Engineer: The target is a DUF2007 domain-containing protein from Bacteroidota: MKRIFTGPSLVAGAITAELNDMGISPVVRNDTQSGAIAGFGGGVLDQVQLLVREDQYEQAFEVAQKFD

The starting nanobody, numbered sequentially along its chain, is: EVQLVESGGGLVQPGGSLRLSCAASGRSISYYTMAWFRQAPGQEREFVAGIKPSGGTTLYADSVRGRFTNSRDNSKNTLYLQMNSLRAEDTAVYYCAAIEGVSLANLEPPSLYDYWGQGTLVTVSS

Here is the predicted structure of the unmutated complex.
């Protein structure tokens, strides 16, 4: 699994939706900092990672770059 | 995975210029968010400049903005830092760093980056 994106969950969701339309299901992983303020809903720490298989990387990375 | 090797450091007079290179191998830097950091003796690593995989967006620390230019050449798999108007305070070991993928996070924390070079020494002295 290789990382294609780190950033806000809203943007990660948009990338995931486009990838799903292509038949790619990314793994969502929260950044280690994002849990520190869980009681407040965490806008400043809203950071997630998307990972895909290596054989899907080039296609998935091109999608992620649209949101760069 | 990706391996990073810095070069181009040396001794230069105040007001002078240097160009640092970060040669990458193992994978194309077109898939990486990359940055330069520096570390002076007795200090923590300091963010200098960051560049996105597209190469279009570069972020600079306030202390170097207007003097340093961060760029990438994907055909040579190399990241560059052009340093102009050098000052004694720029003396440090300069490090190249990388993380896979697109990053919309704050690029300044060293903990964001998984891959690091060994560093190249820049000394600014008369």
């Amino acid at each position: 699994m290789k990382r294609i994106f780190t950033g806000p969950s809203l943007v990660a969701g948009a990338i995931t939706a486009e990838l799903n339309d292509m038949g790619i299901s990314p793994v969502v992983r929260n950044d280690t900092q994002s849990g520190a303020i869980a009681g407040f809903g965490g806008g400043v720490l809203d950071q997630v990672q998307l990972l895909v298989r290596e054989d899907q990387y080039e296609q998935a990375f091109e999608v992620a770059q649209k949101f760069d | 995975e990706v391996q990073l090797v810095e070069s181009g450091g040396g001794l230069v007079q105040p007001g002078g210029s240097l160009r640092l290179s970060c040669a990458a191998s193992g994978r194309s830097i077109s898939y990486y968010t990359m940055a330069w950091f520096r570390q002076a003796p007795g200090q923590e690593r300091e963010f200098v400049a960051g560049i996105k995989p597209s190469g279009g967006t570069t972020l600079y620390a306030d202390s170097v903005r207007g003097r340093f230019t961060n760029s990438r050449d994907n055909s040579k798999n190399t990241l560059y830092l052009q340093m102009n108007s050098l000052r004694a305070e720029d003396t440090a070991v300069y490090y190249c760093a990388a993380i896979e993928g697109v990053s919309l996070a704050n690029l300044e924390p060293p903990s964001l980056y998984d891959y690091w070079g060994q560093g190249t020494l820049v000394t600014v002295s008369s």

Analyst: All structures and outcomes here come from a prediction model, so real binding may differ.

Engineer: What does A105->S do in the binder's CDR3?

Analyst: A105 only grazes target T6, G7 and Q47. Computed binding stays about level, and the change is not kept. Serine still just brushes T6 and Q47, so its hydroxyl seems to find no firm partner.

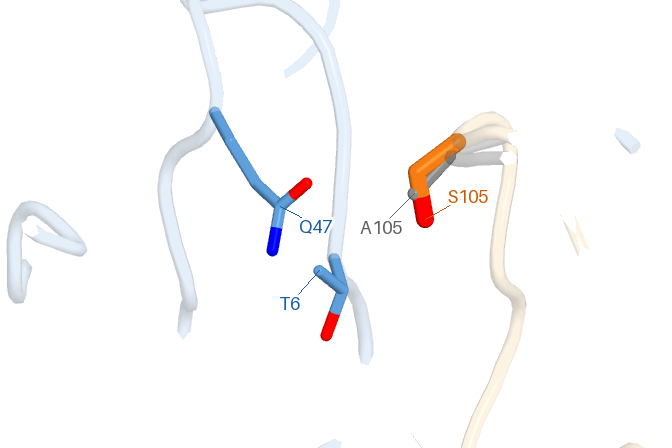
Binder change A105->S, with the old side chain in gray, the new one in orange, and target T6 and Q47 in blue. Each close-up shows one of several predicted models, with close polar atoms joined by dashes; some don't hold up in repeat predictions, and the text doesn't count them.

Engineer: And S111->N, in the same loop?

Analyst: S111 has no lasting contact with the target. The prediction hardly moves, so serine stays. Asparagine finds no partner either, which probably explains the indifference.

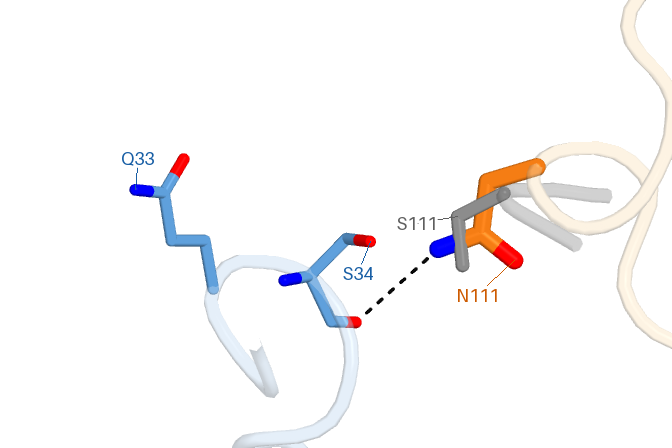
Binder change S111->N, with target Q33 and S34.

Engineer: What about P53->V in CDR2?

Analyst: P53 rests against F61 on a target helix. The variant comes out ahead in the prediction and becomes the working design. Valine touches both F61 and target Q65, and the backbone of binder S54 gains a hydrogen bond to target D68, although binder K52 loses its salt bridge to that residue. A compact, branched hydrophobe may fit the helix better, and removing proline may let the loop adjust.

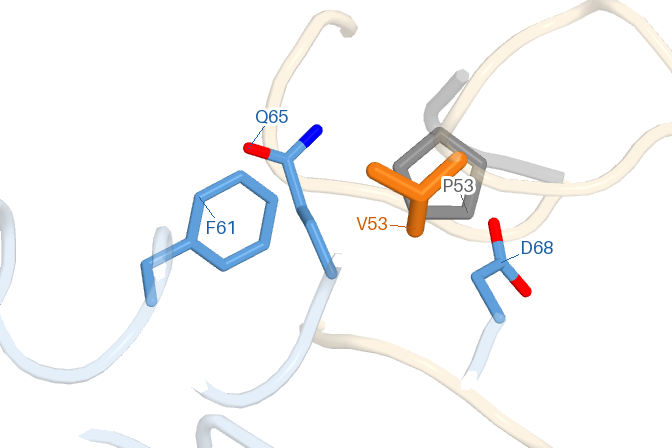
Binder change P53->V, with target F61, Q65 and D68.

Engineer: How does R27->H + A105->P fare?

Analyst: R27, in CDR1, sits near the like charge of target K2, and A105 now lies against target Q47. The modelled interaction is essentially unchanged, and neither change is kept. Histidine skims target K2 and Y57, proline loses Q47, and binder E100 trades packing on K2 for a salt bridge with target R3. Small gains and losses may cancel.

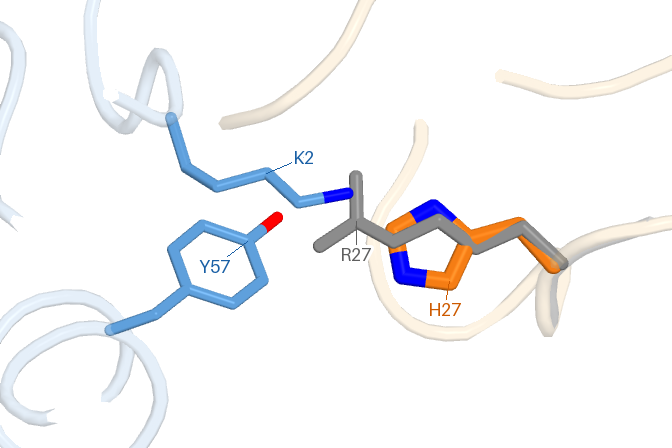
Binder change R27->H, with target K2 and Y57.

Engineer: Suppose we take R27->E + S30->F + G101->W + V102->M?

Analyst: R27 is near target K2, S30 brushes target F61, and G101 lightly touches the target's R3 to F5 strand, Y57 and F61. V102 makes backbone hydrogen bonds with target I4 and T6 and packs against F5, A64, Q65 and D68. Computed binding drops sharply, and the variant is discarded. The model cannot place it reliably. Bulk at 101 and 102 could disrupt the backbone pairing, but no change is isolated.

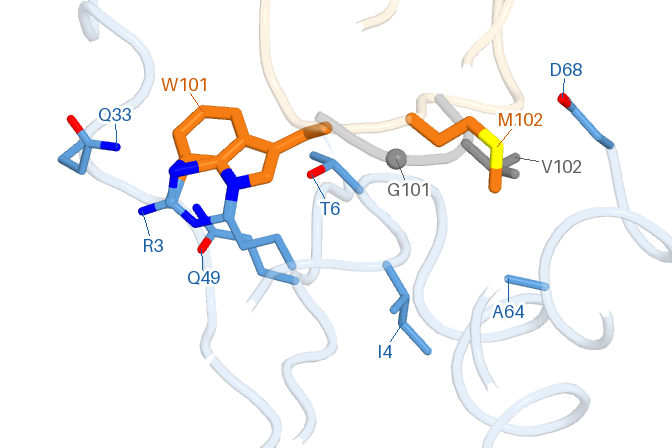
Binder changes V102->M and G101->W, with target residues including R3, I4, T6 and A64.

Engineer: What happens with Y31->V in CDR1?

Analyst: Y31 lies against the target aromatics Y57 and F61. The change is expected to hurt, so tyrosine stays. Valine still reaches both, and binder E100 gains a hydrogen bond to the backbone of target R3. The smaller side chain probably covers the two rings less well.

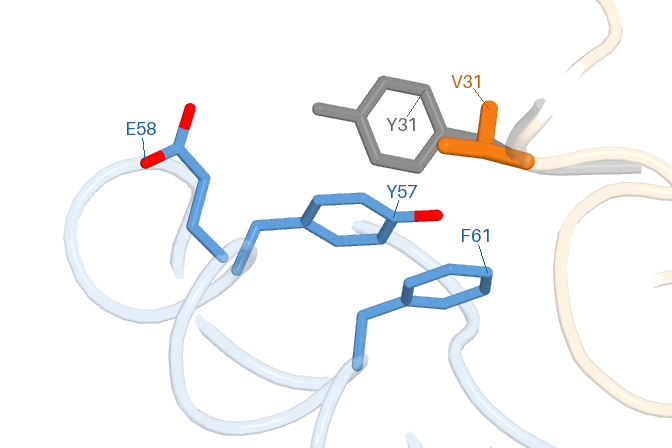
Binder change Y31->V, with target Y57, E58 and F61.

Engineer: And R27->K + S54->R?

Analyst: R27 neighbors target K2, while S54 hydrogen-bonds to target D68 through both backbone and side chain. This variant comes out behind in the prediction and is dropped. Lysine keeps the like-charge pairing. R54 gives up D68 to pack on target F61 and Q65, with a hydrogen bond to Q65 and a salt bridge to E62. Binder K52 and E100 also gain salt bridges, to target D68 and K2. These added contacts do not explain the decline.

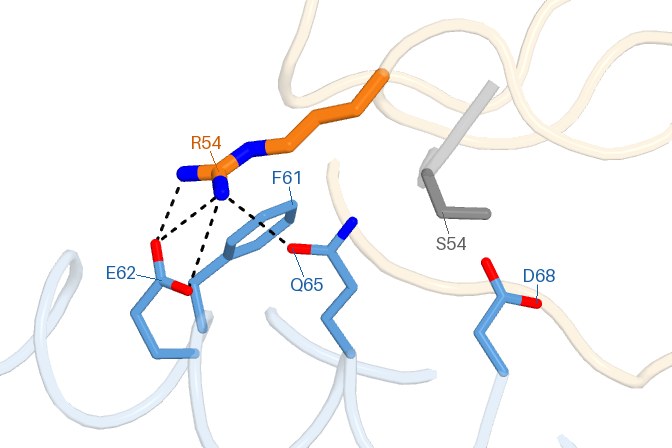
Binder change S54->R, with target F61, E62, Q65 and D68.

Engineer: What comes of Y31->R + V53->P + A105->T + P110->E?

Analyst: Y31 covers target Y57 and F61, V53 meets F61 and Q65, and A105 meets Q47. P110 has no stable contact. The modelled interaction gets weaker, and the working design stands. No dependable bound arrangement emerges. Undoing the favorable valine and removing the aromatic at 31 may both contribute.

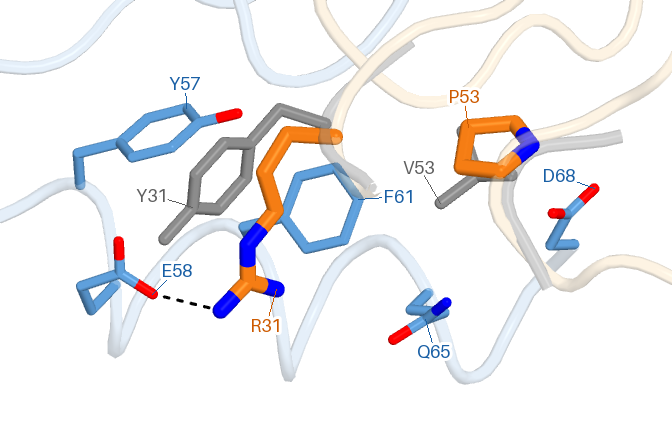
Binder changes Y31->R and V53->P, with target Y57, E58, F61, Q65 and D68.

Engineer: What about D114->Y in CDR3?

Analyst: D114 forms a salt bridge with target R3. Computed binding goes up, and this becomes the working design. Tyrosine packs against R3 and hydrogen-bonds to target Q49. Binder E100 takes over the salt bridge with R3, and binder R27 gains one with target E54. The ring probably adds contact while a neighbor supplies the missing charge.

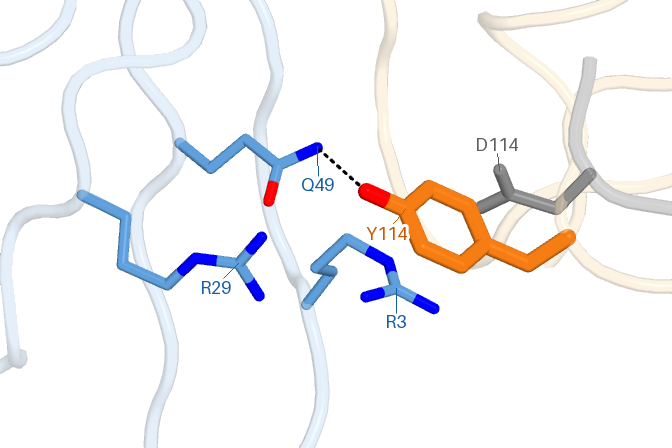
Binder change D114->Y, with target R3, R29 and Q49.

Engineer: How about T33->V + I99->L + A105->S + Y114->D?

Analyst: T33, in CDR1, has no persistent target contact. I99 and Y114 lie against target R3, Y114 also bonds to Q49, and A105 rests on Q47. The combination is expected to help, and all four changes carry forward. V33 makes no steady contact, L99 only grazes R3, S105 hydrogen-bonds to Q47, and D114 restores its salt bridge. Binder E100 exchanges its salt bridge and packing with R3 for hydrogen bonds involving the backbone, and meets target Y57. Binder R27 loses target E54.

Engineer: Can any one change take the credit?

Analyst: No. Serine at 105 was neutral alone, and tyrosine beat aspartate at 114 earlier, so their value may depend on the surrounding residues.

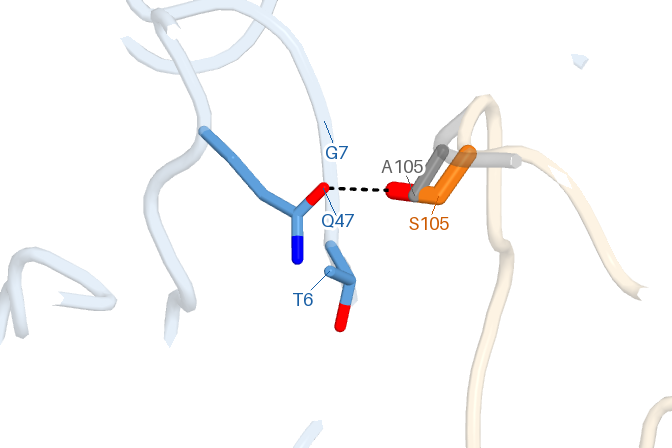
Binder change A105->S, with target T6, G7 and Q47.

Engineer: What does S54->G do?

Analyst: S54 has its two kinds of hydrogen bond to target D68. The prediction is about even, and serine is retained. Glycine merely brushes target Q65 and D68, while binder E100 swaps a backbone hydrogen bond to target R3 for packing. The serine's bonds appear dispensable, perhaps because water competes for them.

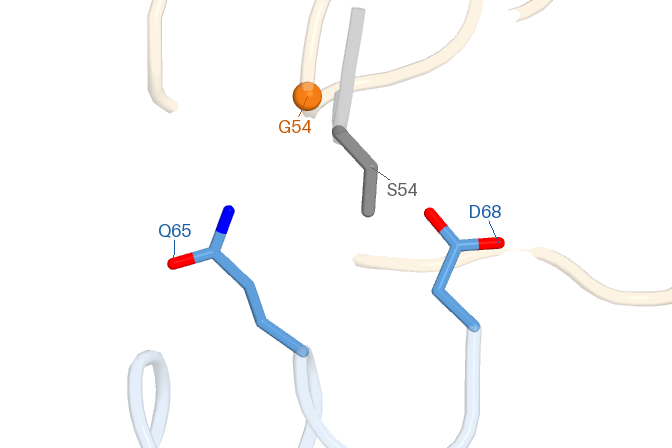
Binder change S54->G, with target Q65 and D68.

Engineer: And S30->G + Y31->I + E100->T + G101->M?

Analyst: S30 skims target F61, and Y31 packs on Y57 and F61 with a hydrogen bond to E58. E100 touches target K2 and Y57, forms a salt bridge with K2 and hydrogen-bonds to R3. G101 lightly contacts target R3, I4, Y57 and F61. The variant falls far behind in the prediction and is set aside. Its position on the target is uncertain. Losing the tyrosine and crowding the glycine's space are plausible causes that cannot be separated.

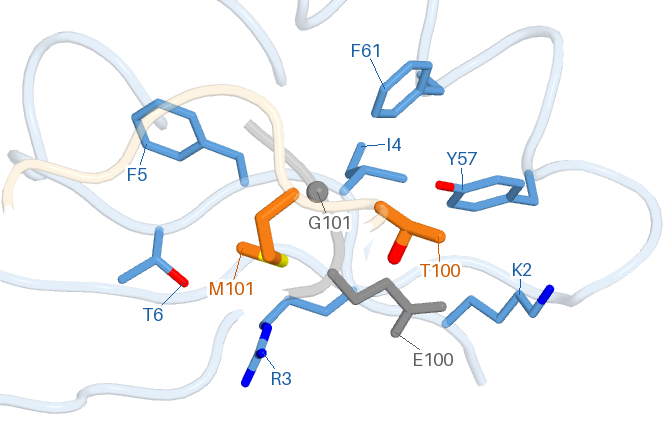
Binder changes E100->T and G101->M, with target residues including K2, R3, I4, Y57 and F61.

Engineer: How does R27->L + L99->I do?

Analyst: R27 packs against target K2 despite their like charges, and L99 grazes target R3. Computed binding goes down, so both stay as they were. L27 has no steady contact, and I99 still grazes R3. Binder E100 gains packing on R3 but loses target Y57. The salt bridge from binder E1 to target K2 disappears, as does the bond from binder Y31 to target E58. Those losses may outweigh any relief from repulsion.

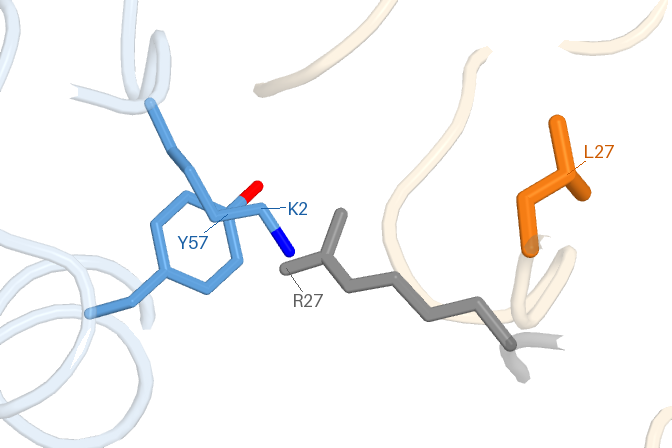
Binder change R27->L, with target K2 and Y57.

Engineer: What about S30->V + V53->F + S54->R + L99->Y?

Analyst: S30 and L99 make glancing contacts with target F61 and R3, respectively. V53 sits on target F61 and Q65, and S54 bonds to D68. The modelled interaction gets much weaker, and nothing is kept. There is no reliable complex to inspect. All four side chains grow, so crowding is a possible cause.

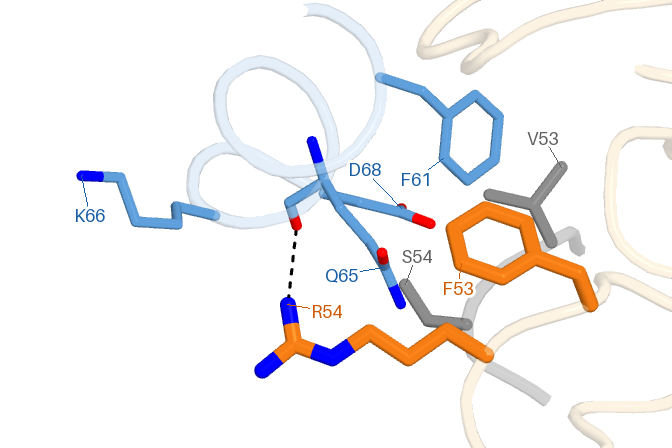
Binder changes V53->F and S54->R, with target F61, Q65, K66 and D68.

Engineer: And K52->N + V53->Y, both in CDR2?

Analyst: K52 has a salt bridge with target D68 in this working design, and V53 packs on F61 and Q65. The pair is expected to hurt badly and is dropped. The model finds no convincing placement. A second failure with an aromatic at 53 suggests limited room, though losing the lysine's charge could also matter.

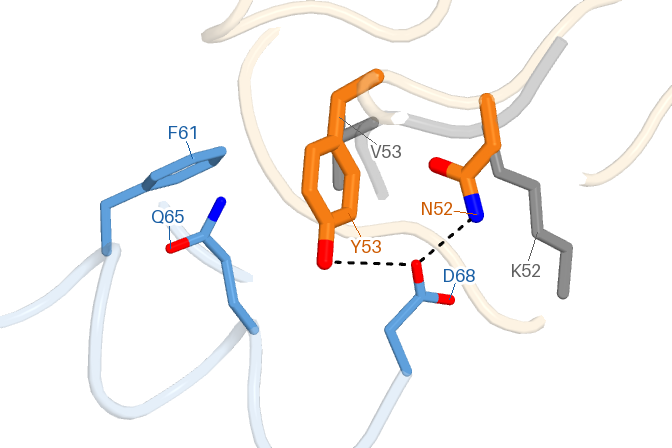
Binder changes V53->Y and K52->N, with target F61, Q65 and D68.

Engineer: What follows from S30->R + L112->W?

Analyst: S30 brushes target F61, and L112, in CDR3, only skims target R3, Q33 and Q47. The modelled interaction gets stronger, making this the working design. R30 lightly touches F61 and Q65, while W112 packs against target T6, D31 and Q47. Binder E100 gains packing on R3 but loses its backbone hydrogen bond there and its salt bridge to target K2. Tryptophan's broad ring may fill space that leucine left open, though neither change is tested alone.

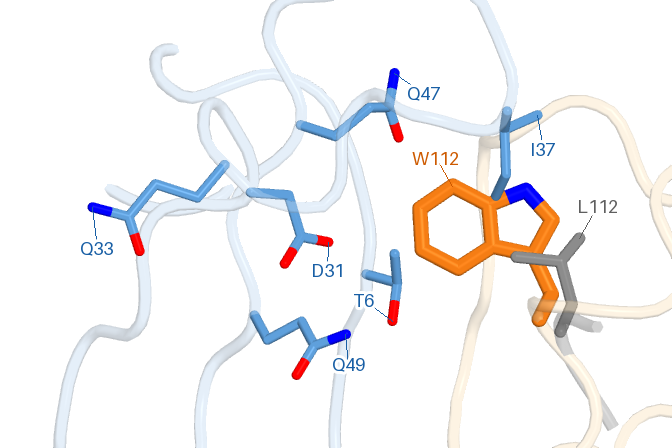
Binder changes include L112->W, shown with target residues including T6, D31 and Q47.

Engineer: What about E100->M?

Analyst: E100 lies against target K2 and R3 and hydrogen-bonds to the backbone of R3. Computed binding is much the same, and glutamate stays. Methionine packs on target K2 and Y57 and bonds to R3 through its own backbone. Binder K52 loses its salt bridge to target D68, and binder W112 loses target Q47. A long side chain seems able to serve here without a charge.

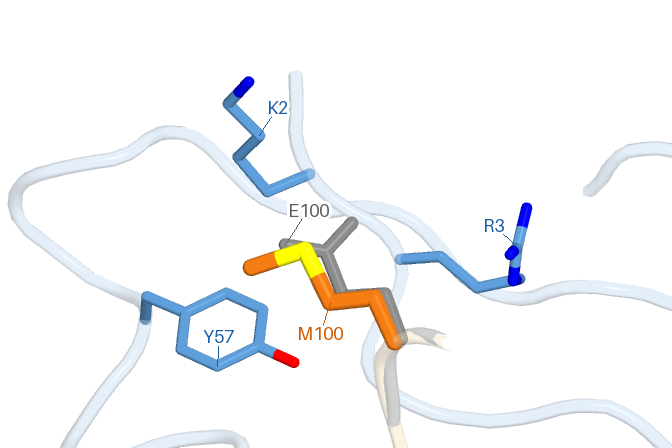
Binder change E100->M, with target K2, R3 and Y57.

Engineer: How does Y31->P + L99->I fare?

Analyst: Y31 engages target Y57, F61 and E58, while L99 just reaches target R3. The variant comes out far behind in the prediction and is discarded. No trustworthy binding arrangement appears. Earlier designs accommodate I99, so proline is the likelier cause: it removes the aromatic ring and constrains the loop.

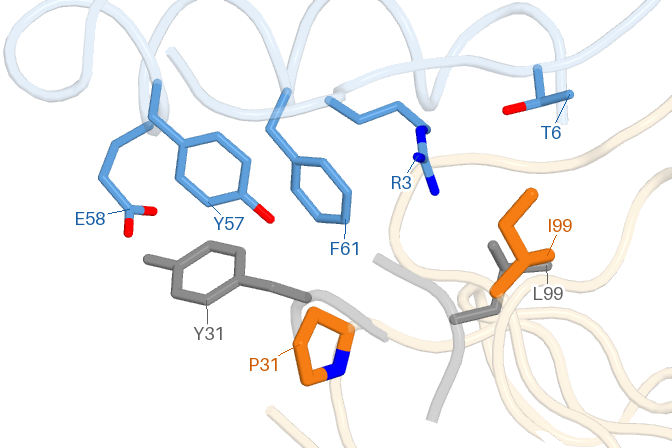
Binder changes Y31->P and L99->I, with target R3, T6, Y57, E58 and F61.

Engineer: And V53->T + E100->S + S105->D + S111->G?

Analyst: V53 rests on target F61, E100 contacts K2 and R3, and S105 hydrogen-bonds to Q47. S111 has no regular partner. Computed binding falls steeply, and the working design stands. T53 keeps F61 and adds a backbone hydrogen bond to target Q65. S100 has only a backbone bond to R3, D105 touches Q47 without the hydrogen bond, and G111 grazes target A36. Binder S54 loses its backbone bond to target D68. Lost packing at 100 and a more polar residue at 53 may contribute, but neither is isolated.

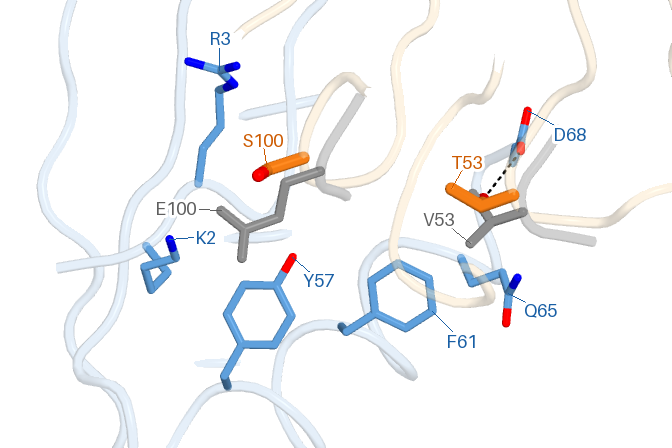
Binder changes V53->T and E100->S, with target residues including K2, R3, F61 and Q65.

Engineer: Which design is best overall?

Analyst: The one carrying S30->R + T33->V + P53->V + I99->L + A105->S + L112->W. It comes out far ahead of the start in the prediction, with a confidently modelled interface.

Its sequence is: EVQLVESGGGLVQPGGSLRLSCAASGRSIRYYVMAWFRQAPGQEREFVAGIKVSGGTTLYADSVRGRFTNSRDNSKNTLYLQMNSLRAEDTAVYYCAALEGVSLSNLEPPSWYDYWGQGTLVTVSS

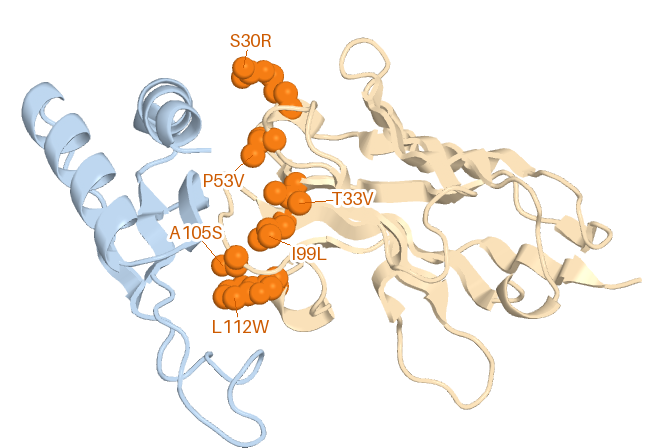
The final complex, with the target in pale blue, the binder in pale orange, and side chains that differ from the start as orange spheres.

Engineer: What does this target want from a binder?

Analyst: The predictions favor a CDR3 that pairs with the target's strand. Binder V102 and L104 make backbone bonds with target I4 and T6 and set hydrophobic side chains against F5 and nearby residues, although neither is varied alone. On the target helix, they favor tyrosine at binder 31 against Y57, F61 and E58, and a compact valine at binder 53 against F61.

Around that core, the best design uses binder W112 to cover target T6, D31 and Q47, binder S105 to bond with Q47, and binder K52 to pair with target D68. Target R3 accepts aspartate or tyrosine at binder 114, depending on context, and binder 100 takes a long side chain, charged or not.

The predictions discourage replacing binder Y31. More tentatively, since the evidence comes from combined changes, they also discourage bulk at binder 101 and 102, aromatics at 53, arginine at 54 and short side chains at 100.